The target is a DUF211 domain-containing protein from Thermoproteota: MGILRAVLDVLIPIKGIGIDELSLVLERVRGVEGVNITVKEIDVETESILIVIEGRDIDLKEVERELLNYGGVIHSIDQVISGKKIVEIPEFLYEL

The starting antibody Fv, numbered sequentially along each chain, with H: and L: marking its heavy- and light-chain residues, is: VH: QVQLQESGPGLVKPSETLSLTCTVSGFSDKNVMWHWVRQAPGKGLEWLGVITNDGDTLYNTPFTSRLTISVDTSKNQFSLKLSSVTAADTAVYYCARQDYGPNYHWGQGTLVTVSS VL: EIVLTQSPDFQSVTPKEKVTITCRASQSVIKSLHWYQQKPDQSPKLLIKHGSELESGIPSRFSGSGSGTDFTLTINSLEAEDAATYYCQQNQLARLTFGQGTKLEIK

All structures and binding outcomes here are computed predictions, untested by experiment.

H:Asp56, in CDR-H2, forms a salt bridge with the target's Arg65, while H:Asp99, in CDR-H3, only grazes target Leu68. Does H:D56I+H:D99T strengthen binding? No, predicted binding gets weaker, and no reliable pose emerges. The lost salt bridge is a plausible cause, but this variant cannot separate the two mutations.

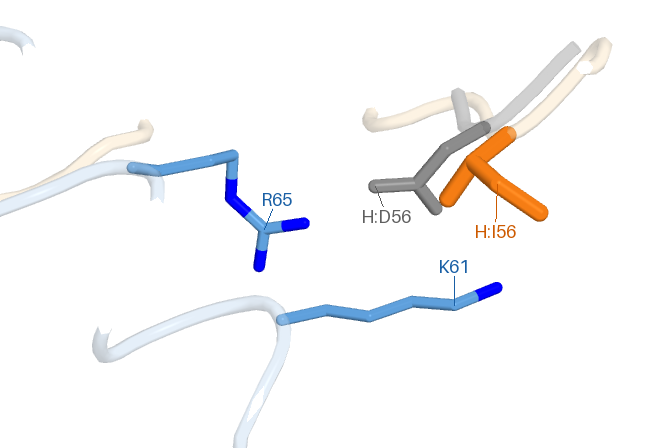
H:D56I is overlaid on the parent pose near target Lys61 and Arg65, with the old side chain gray, the new one orange and target residues blue. Throughout, dashed lines are the polar contacts of just the one model drawn; some don't hold up in repeat predictions, and the text doesn't count them.

Would H:D56I alone, replacing just the partner of target Arg65, bind less well than the parent sequence? Yes, it is predicted to bind less well, again without a settled pose. Isoleucine cannot pair with arginine's positive charge, which suggests that the aspartate's carboxylate matters.

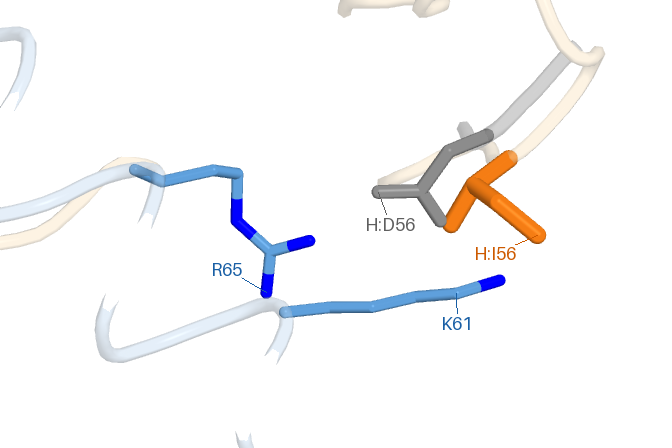
H:D56I is overlaid on the parent pose beside target Lys61 and Arg65.

H:Tyr100, in CDR-H3, rests against Gly71 in a target loop. In which direction does H:Y100I push predicted binding? Upward, and the mutation joins the parent sequence. Isoleucine contacts both Gly71 and Leu68 of the target, and H:Asn31 now reaches that leucine too. A compact aliphatic side chain probably fits this nonpolar patch better than a long phenolic one.

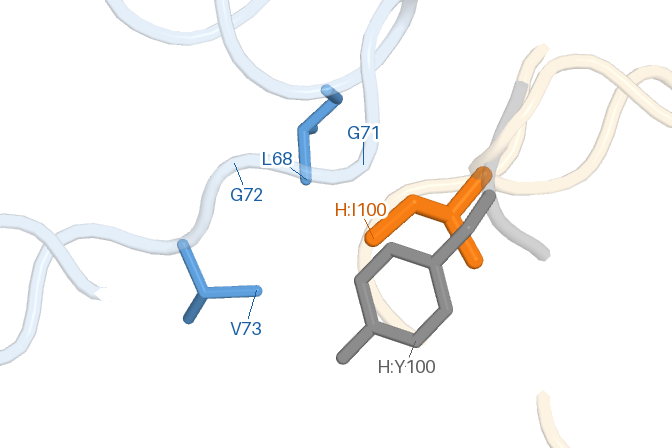
H:Y100I is shown with target Leu68, Gly71, Gly72 and Val73.

In CDR-L3, L:Asn91 now only brushes target Glu66 and Asn69. L:Leu93 packs against target Val29, Glu62 and Glu66, with a backbone hydrogen bond to the last. Does L:N91D+L:L93V strengthen binding? No, predicted binding gets much weaker, and the pose is uncertain. Aspartate may be repelled by the nearby glutamate, and valine may be too short to replace leucine's packing.

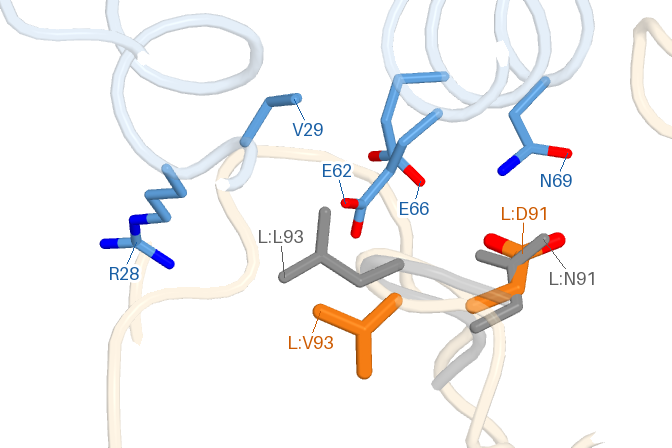
L:N91D+L:L93V is overlaid on the parent pose with target Arg28, Val29, Glu62, Glu66 and Asn69.

L:Ser28, in CDR-L1, makes a backbone hydrogen bond to target Arg28, and L:Asn91 lies close to target Glu66 and Asn69. Would L:S28E+L:N91T bind less well than the parent sequence? Yes, far less well in the prediction, which finds no dependable pose. Both variants that replace L:Asn91 fare badly, hinting that it matters more than its light contacts suggest, though neither isolates it.

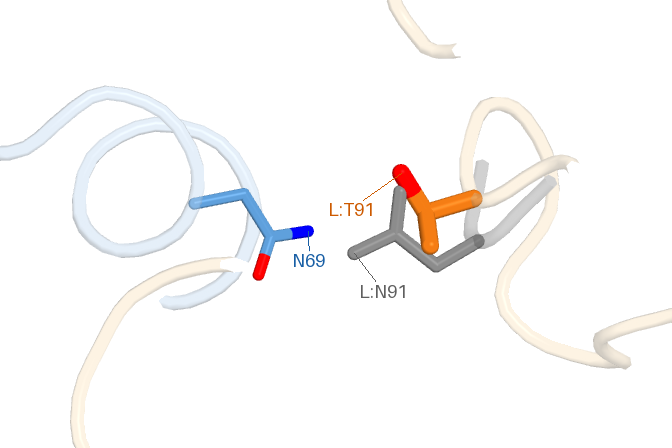
L:N91T is overlaid on the parent pose next to target Asn69.

H:Met33, in CDR-H1, makes only glancing contact with target Arg65. Which way does H:M33G push predicted binding? Sharply downward, leaving the binder's placement unclear. So faint a contact does not explain the drop; glycine may loosen the loop or remove support for its neighbours.

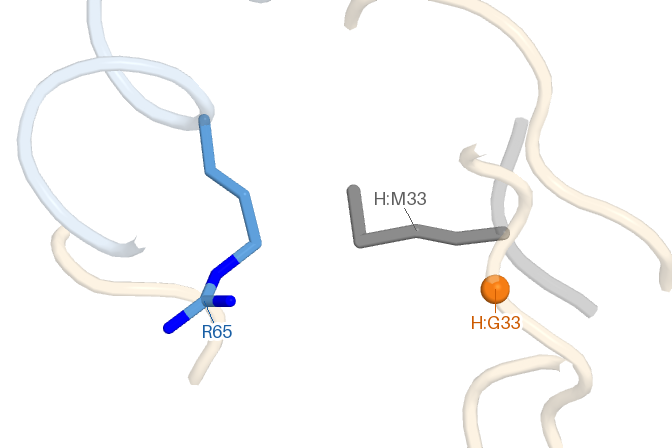
H:M33G is shown beside target Arg65.

L:Gln92, in CDR-L3, lies against target Arg28 and hydrogen-bonds to it. Does L:Q92T strengthen binding? No, modelled binding gets weaker. Threonine scarcely reaches target Arg28 and Glu66, and a new contact between H:Ile100 and target Val73 does not compensate. Both side chains are polar, but the hydrogen bond probably needs glutamine's length.

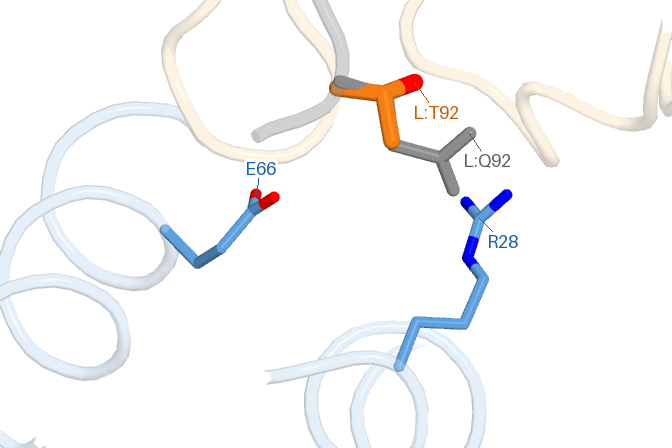
L:Q92T is shown with target Arg28 and Glu66.

H:Thr52, in CDR-H2, just grazes target Arg65. Would H:T52F bind less well than the parent sequence? No, it is predicted to bind better, and it is carried forward. Phenylalanine packs against that arginine, which also gains a salt bridge from H:Asp54, while framework residue L:Ser67 hydrogen-bonds to target Glu21. An aromatic ring offers arginine a broad, electron-rich face and may hold it in place for the neighbouring aspartates.

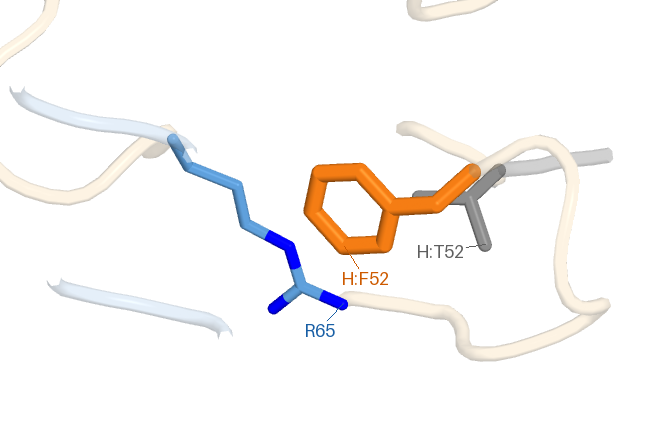
H:T52F is shown beside target Arg65.

H:Asp56 now forms salt bridges with both Lys61 and Arg65 on a target helix. In which direction does H:D56T push computed binding? Steeply downward. Threonine hardly contacts the arginine, and the recently gained bonds from H:Asp54 and L:Ser67 disappear. Since neither a nonpolar nor a neutral polar replacement serves, this position appears to need its negative charge.

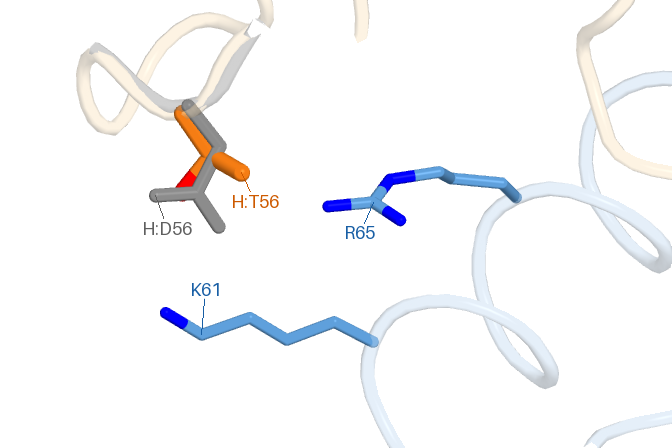
H:D56T is shown with target Lys61 and Arg65.

H:Gly101, in CDR-H3, shares a backbone-to-backbone hydrogen bond with target Leu68. L:Ile30, in CDR-L1, sits against the target's helical Glu21, Leu24, Val25 and Arg28. Does H:G101L+L:I30Y strengthen binding? No, predicted binding gets far weaker, with no convincing pose. Both mutations add bulk where the proteins already meet closely, so crowding at either site could be responsible.

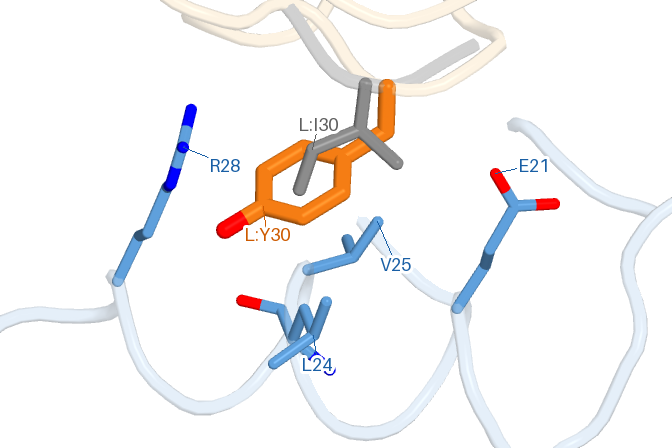
L:I30Y is overlaid on the parent pose with target Glu21, Leu24, Val25 and Arg28.

L:Val29, in CDR-L1, lightly touches target Arg28, while L:Leu93 nestles among target Val29, Glu62 and Glu66. Would L:V29T+L:L93R bind less well than the parent sequence? Yes, it is expected to bind much less well, and its pose is unresolved. Arginine looks attractive beside glutamates, but this site may favor leucine's nonpolar shape. The threonine could also disturb its own loop.

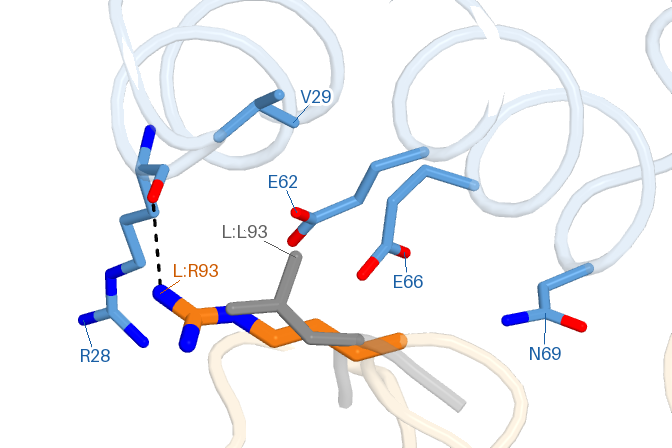
L:L93R is shown with target Arg28, Val29, Glu62, Glu66 and Asn69.

L:Lys31, in CDR-L1, lies along target Glu21 and forms a salt bridge with it, and L:Leu93 still contacts target Val29, Glu62 and Glu66. Where does L:K31R+L:L93M push predicted binding? Far downward. The new arginine only skims target Glu21, and methionine settles against target Arg28 and Glu66. A backbone hydrogen bond between L:Ser32 and target Tyr70 is lost, as is the L:Ser67 bond to Glu21. Preserving charge and hydrophobicity seems insufficient, so shape probably matters at one or both sites.

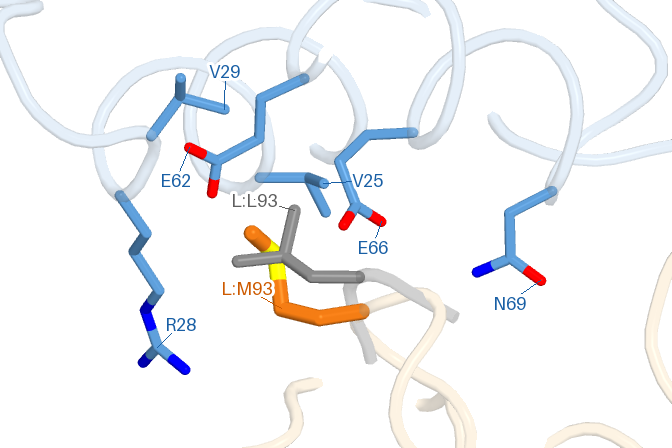
L:L93M is shown with the parent overlaid on the variant's pose, among target Val25, Arg28, Val29, Glu62, Glu66 and Asn69.

The ring of H:Phe52 rests on target Arg65. Does H:F52N strengthen binding? No, computed binding gets much weaker, and the binder cannot be placed with confidence. Like the original threonine, asparagine is small and polar, and it probably offers the arginine too little surface.

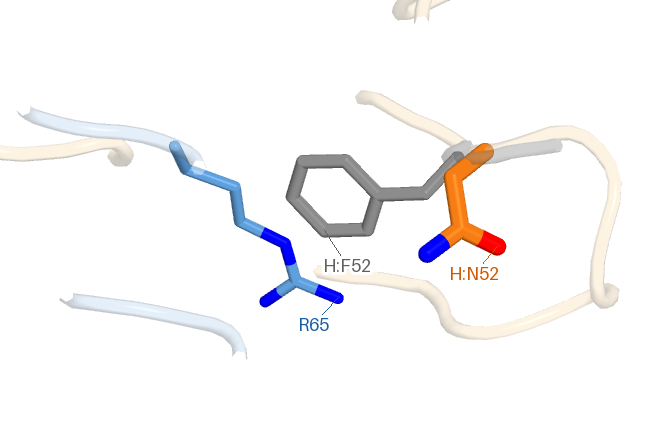
H:F52N is overlaid on the parent pose beside target Arg65.

Would H:F52W, which enlarges the ring facing target Arg65, bind less well than the parent sequence? Yes, less well by prediction. Tryptophan still packs against the arginine, but H:Met33, which does so in the current parent, loses that contact. Aromatic character alone is apparently not enough, and phenylalanine may simply be the better size.

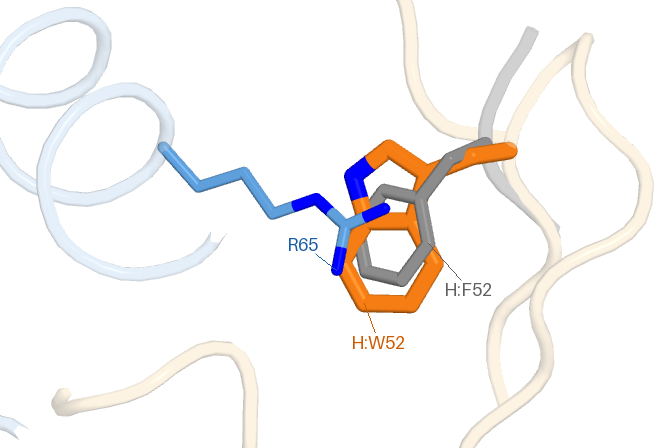
H:F52W is shown beside target Arg65.

H:Asn31, in CDR-H1, contacts target Leu68, and H:Pro102, in CDR-H3, leans on target Asn69. In which direction does H:N31V+H:P102A push predicted binding? Upward, and both mutations enter the parent sequence. H:Ala102 makes a backbone-to-backbone hydrogen bond with target Asn69. H:Val31 has no consistent target contact, but H:Val32 now meets Leu68, while H:Met33 comes away from target Arg65. Replacing proline frees a backbone NH and relaxes the loop, which may permit the new bond, although neither mutation can be credited alone.

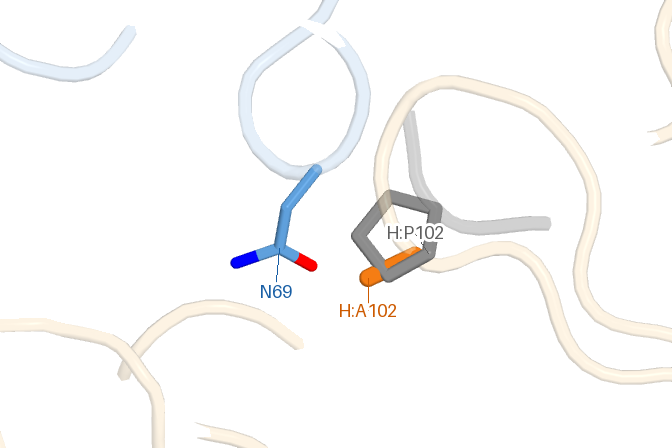
H:P102A is shown next to target Asn69.

L:Ser32, in CDR-L1, hydrogen-bonds to target Asn69 and Tyr70. Does L:S32V strengthen binding? No, modelled binding gets weaker. Valine packs against the tyrosine without making those bonds. L:His50 loses its contacts with both target residues, and L:Lys31 its packing against target Glu21. New backbone hydrogen bonds from L:Ile30 and L:Asn91 do not make up the difference, suggesting that serine's small hydroxyl organizes this polar cluster.

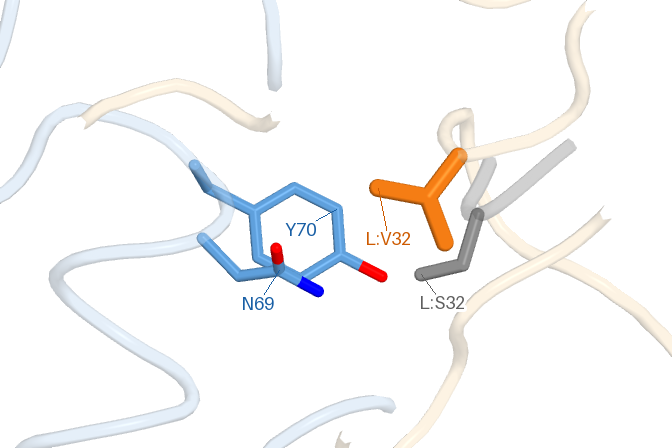
L:S32V is shown with target Asn69 and Tyr70.

L:Lys31 pairs with target Glu21 and touches Tyr70. L:His50, in CDR-L2, rests on that same tyrosine and hydrogen-bonds to the backbone of target Asn69. Would L:K31L+L:H50S bind less well than the parent sequence? Yes, it is predicted to bind less well. Leucine contacts target Ile17 and Glu21 but cannot form a salt bridge, serine finds no stable partner, and L:Ser67 loses its bond to Glu21. The added nonpolar contact probably cannot repay these combined losses.

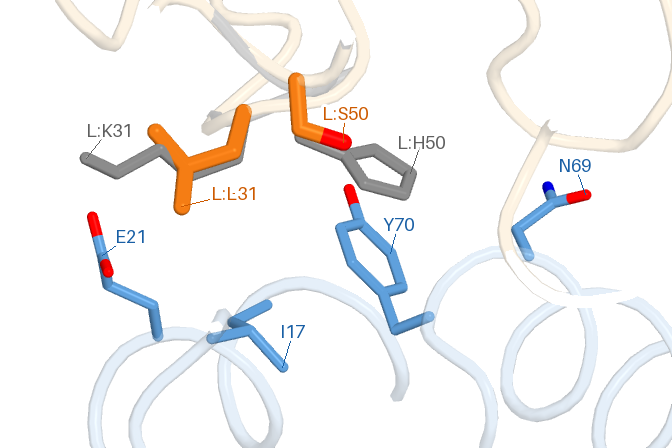
L:K31L+L:H50S is shown with target Ile17, Glu21, Asn69 and Tyr70.

H:Gly101 meets target Leu68 through a hydrogen bond between their backbones. Which way does H:G101T push predicted binding? Downward. The bond survives, so the contacts do not explain the result. Glycine may allow a loop conformation that branched threonine adopts less easily.

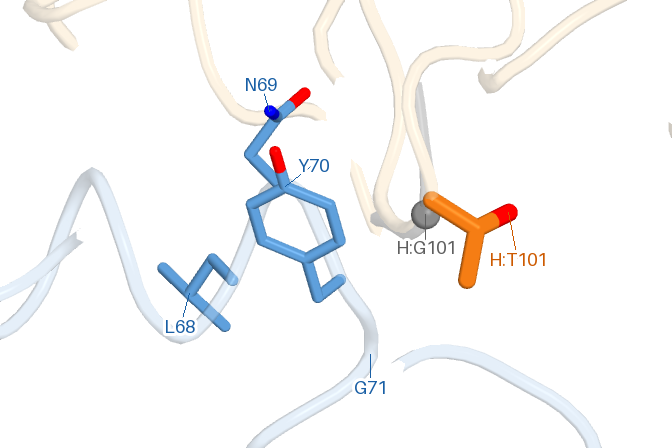
H:G101T is shown with target Leu68, Asn69, Tyr70 and Gly71.

The best design of the series carries H:N31V+H:T52F+H:Y100I+H:P102A. It has a confidently modelled interface and is predicted to bind far better than the start.

Its sequence is: VH: QVQLQESGPGLVKPSETLSLTCTVSGFSDKVVMWHWVRQAPGKGLEWLGVIFNDGDTLYNTPFTSRLTISVDTSKNQFSLKLSSVTAADTAVYYCARQDIGANYHWGQGTLVTVSS VL: EIVLTQSPDFQSVTPKEKVTITCRASQSVIKSLHWYQQKPDQSPKLLIKHGSELESGIPSRFSGSGSGTDFTLTINSLEAEDAATYYCQQNQLARLTFGQGTKLEIK

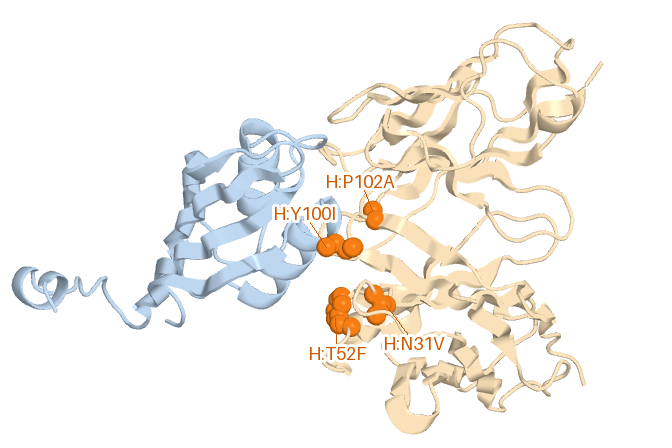
The whole final complex shows the target in pale blue, the binder in pale orange and side chains that differ from the start as orange spheres.

Against this target, the predictions favor acidic side chains at H:54 and H:56 facing its Lys61 and Arg65, with phenylalanine at H:52 against the arginine. Along target Leu68 to Gly71, they favor compact nonpolar packing from H:Ile100 and H:Val32, and backbone hydrogen bonds from the small H:Gly101 and H:Ala102.

On the light chain, they favor the polar L:Ser32, L:His50 and L:Asn91 around target Asn69 and Tyr70, the long amide of L:Gln92 at target Arg28, and L:Lys31 at target Glu21. The aliphatic L:Ile30 and L:Leu93 supply packing against the target's helices. Of these light-chain preferences, only those for L:Ser32 and L:Gln92 rest on single mutations.

The predictions argue against neutralizing H:56, putting a small polar residue or a larger ring at H:52, reducing H:Met33 to glycine, adding a side chain at H:101, and trading established polar bonds for nonpolar contact.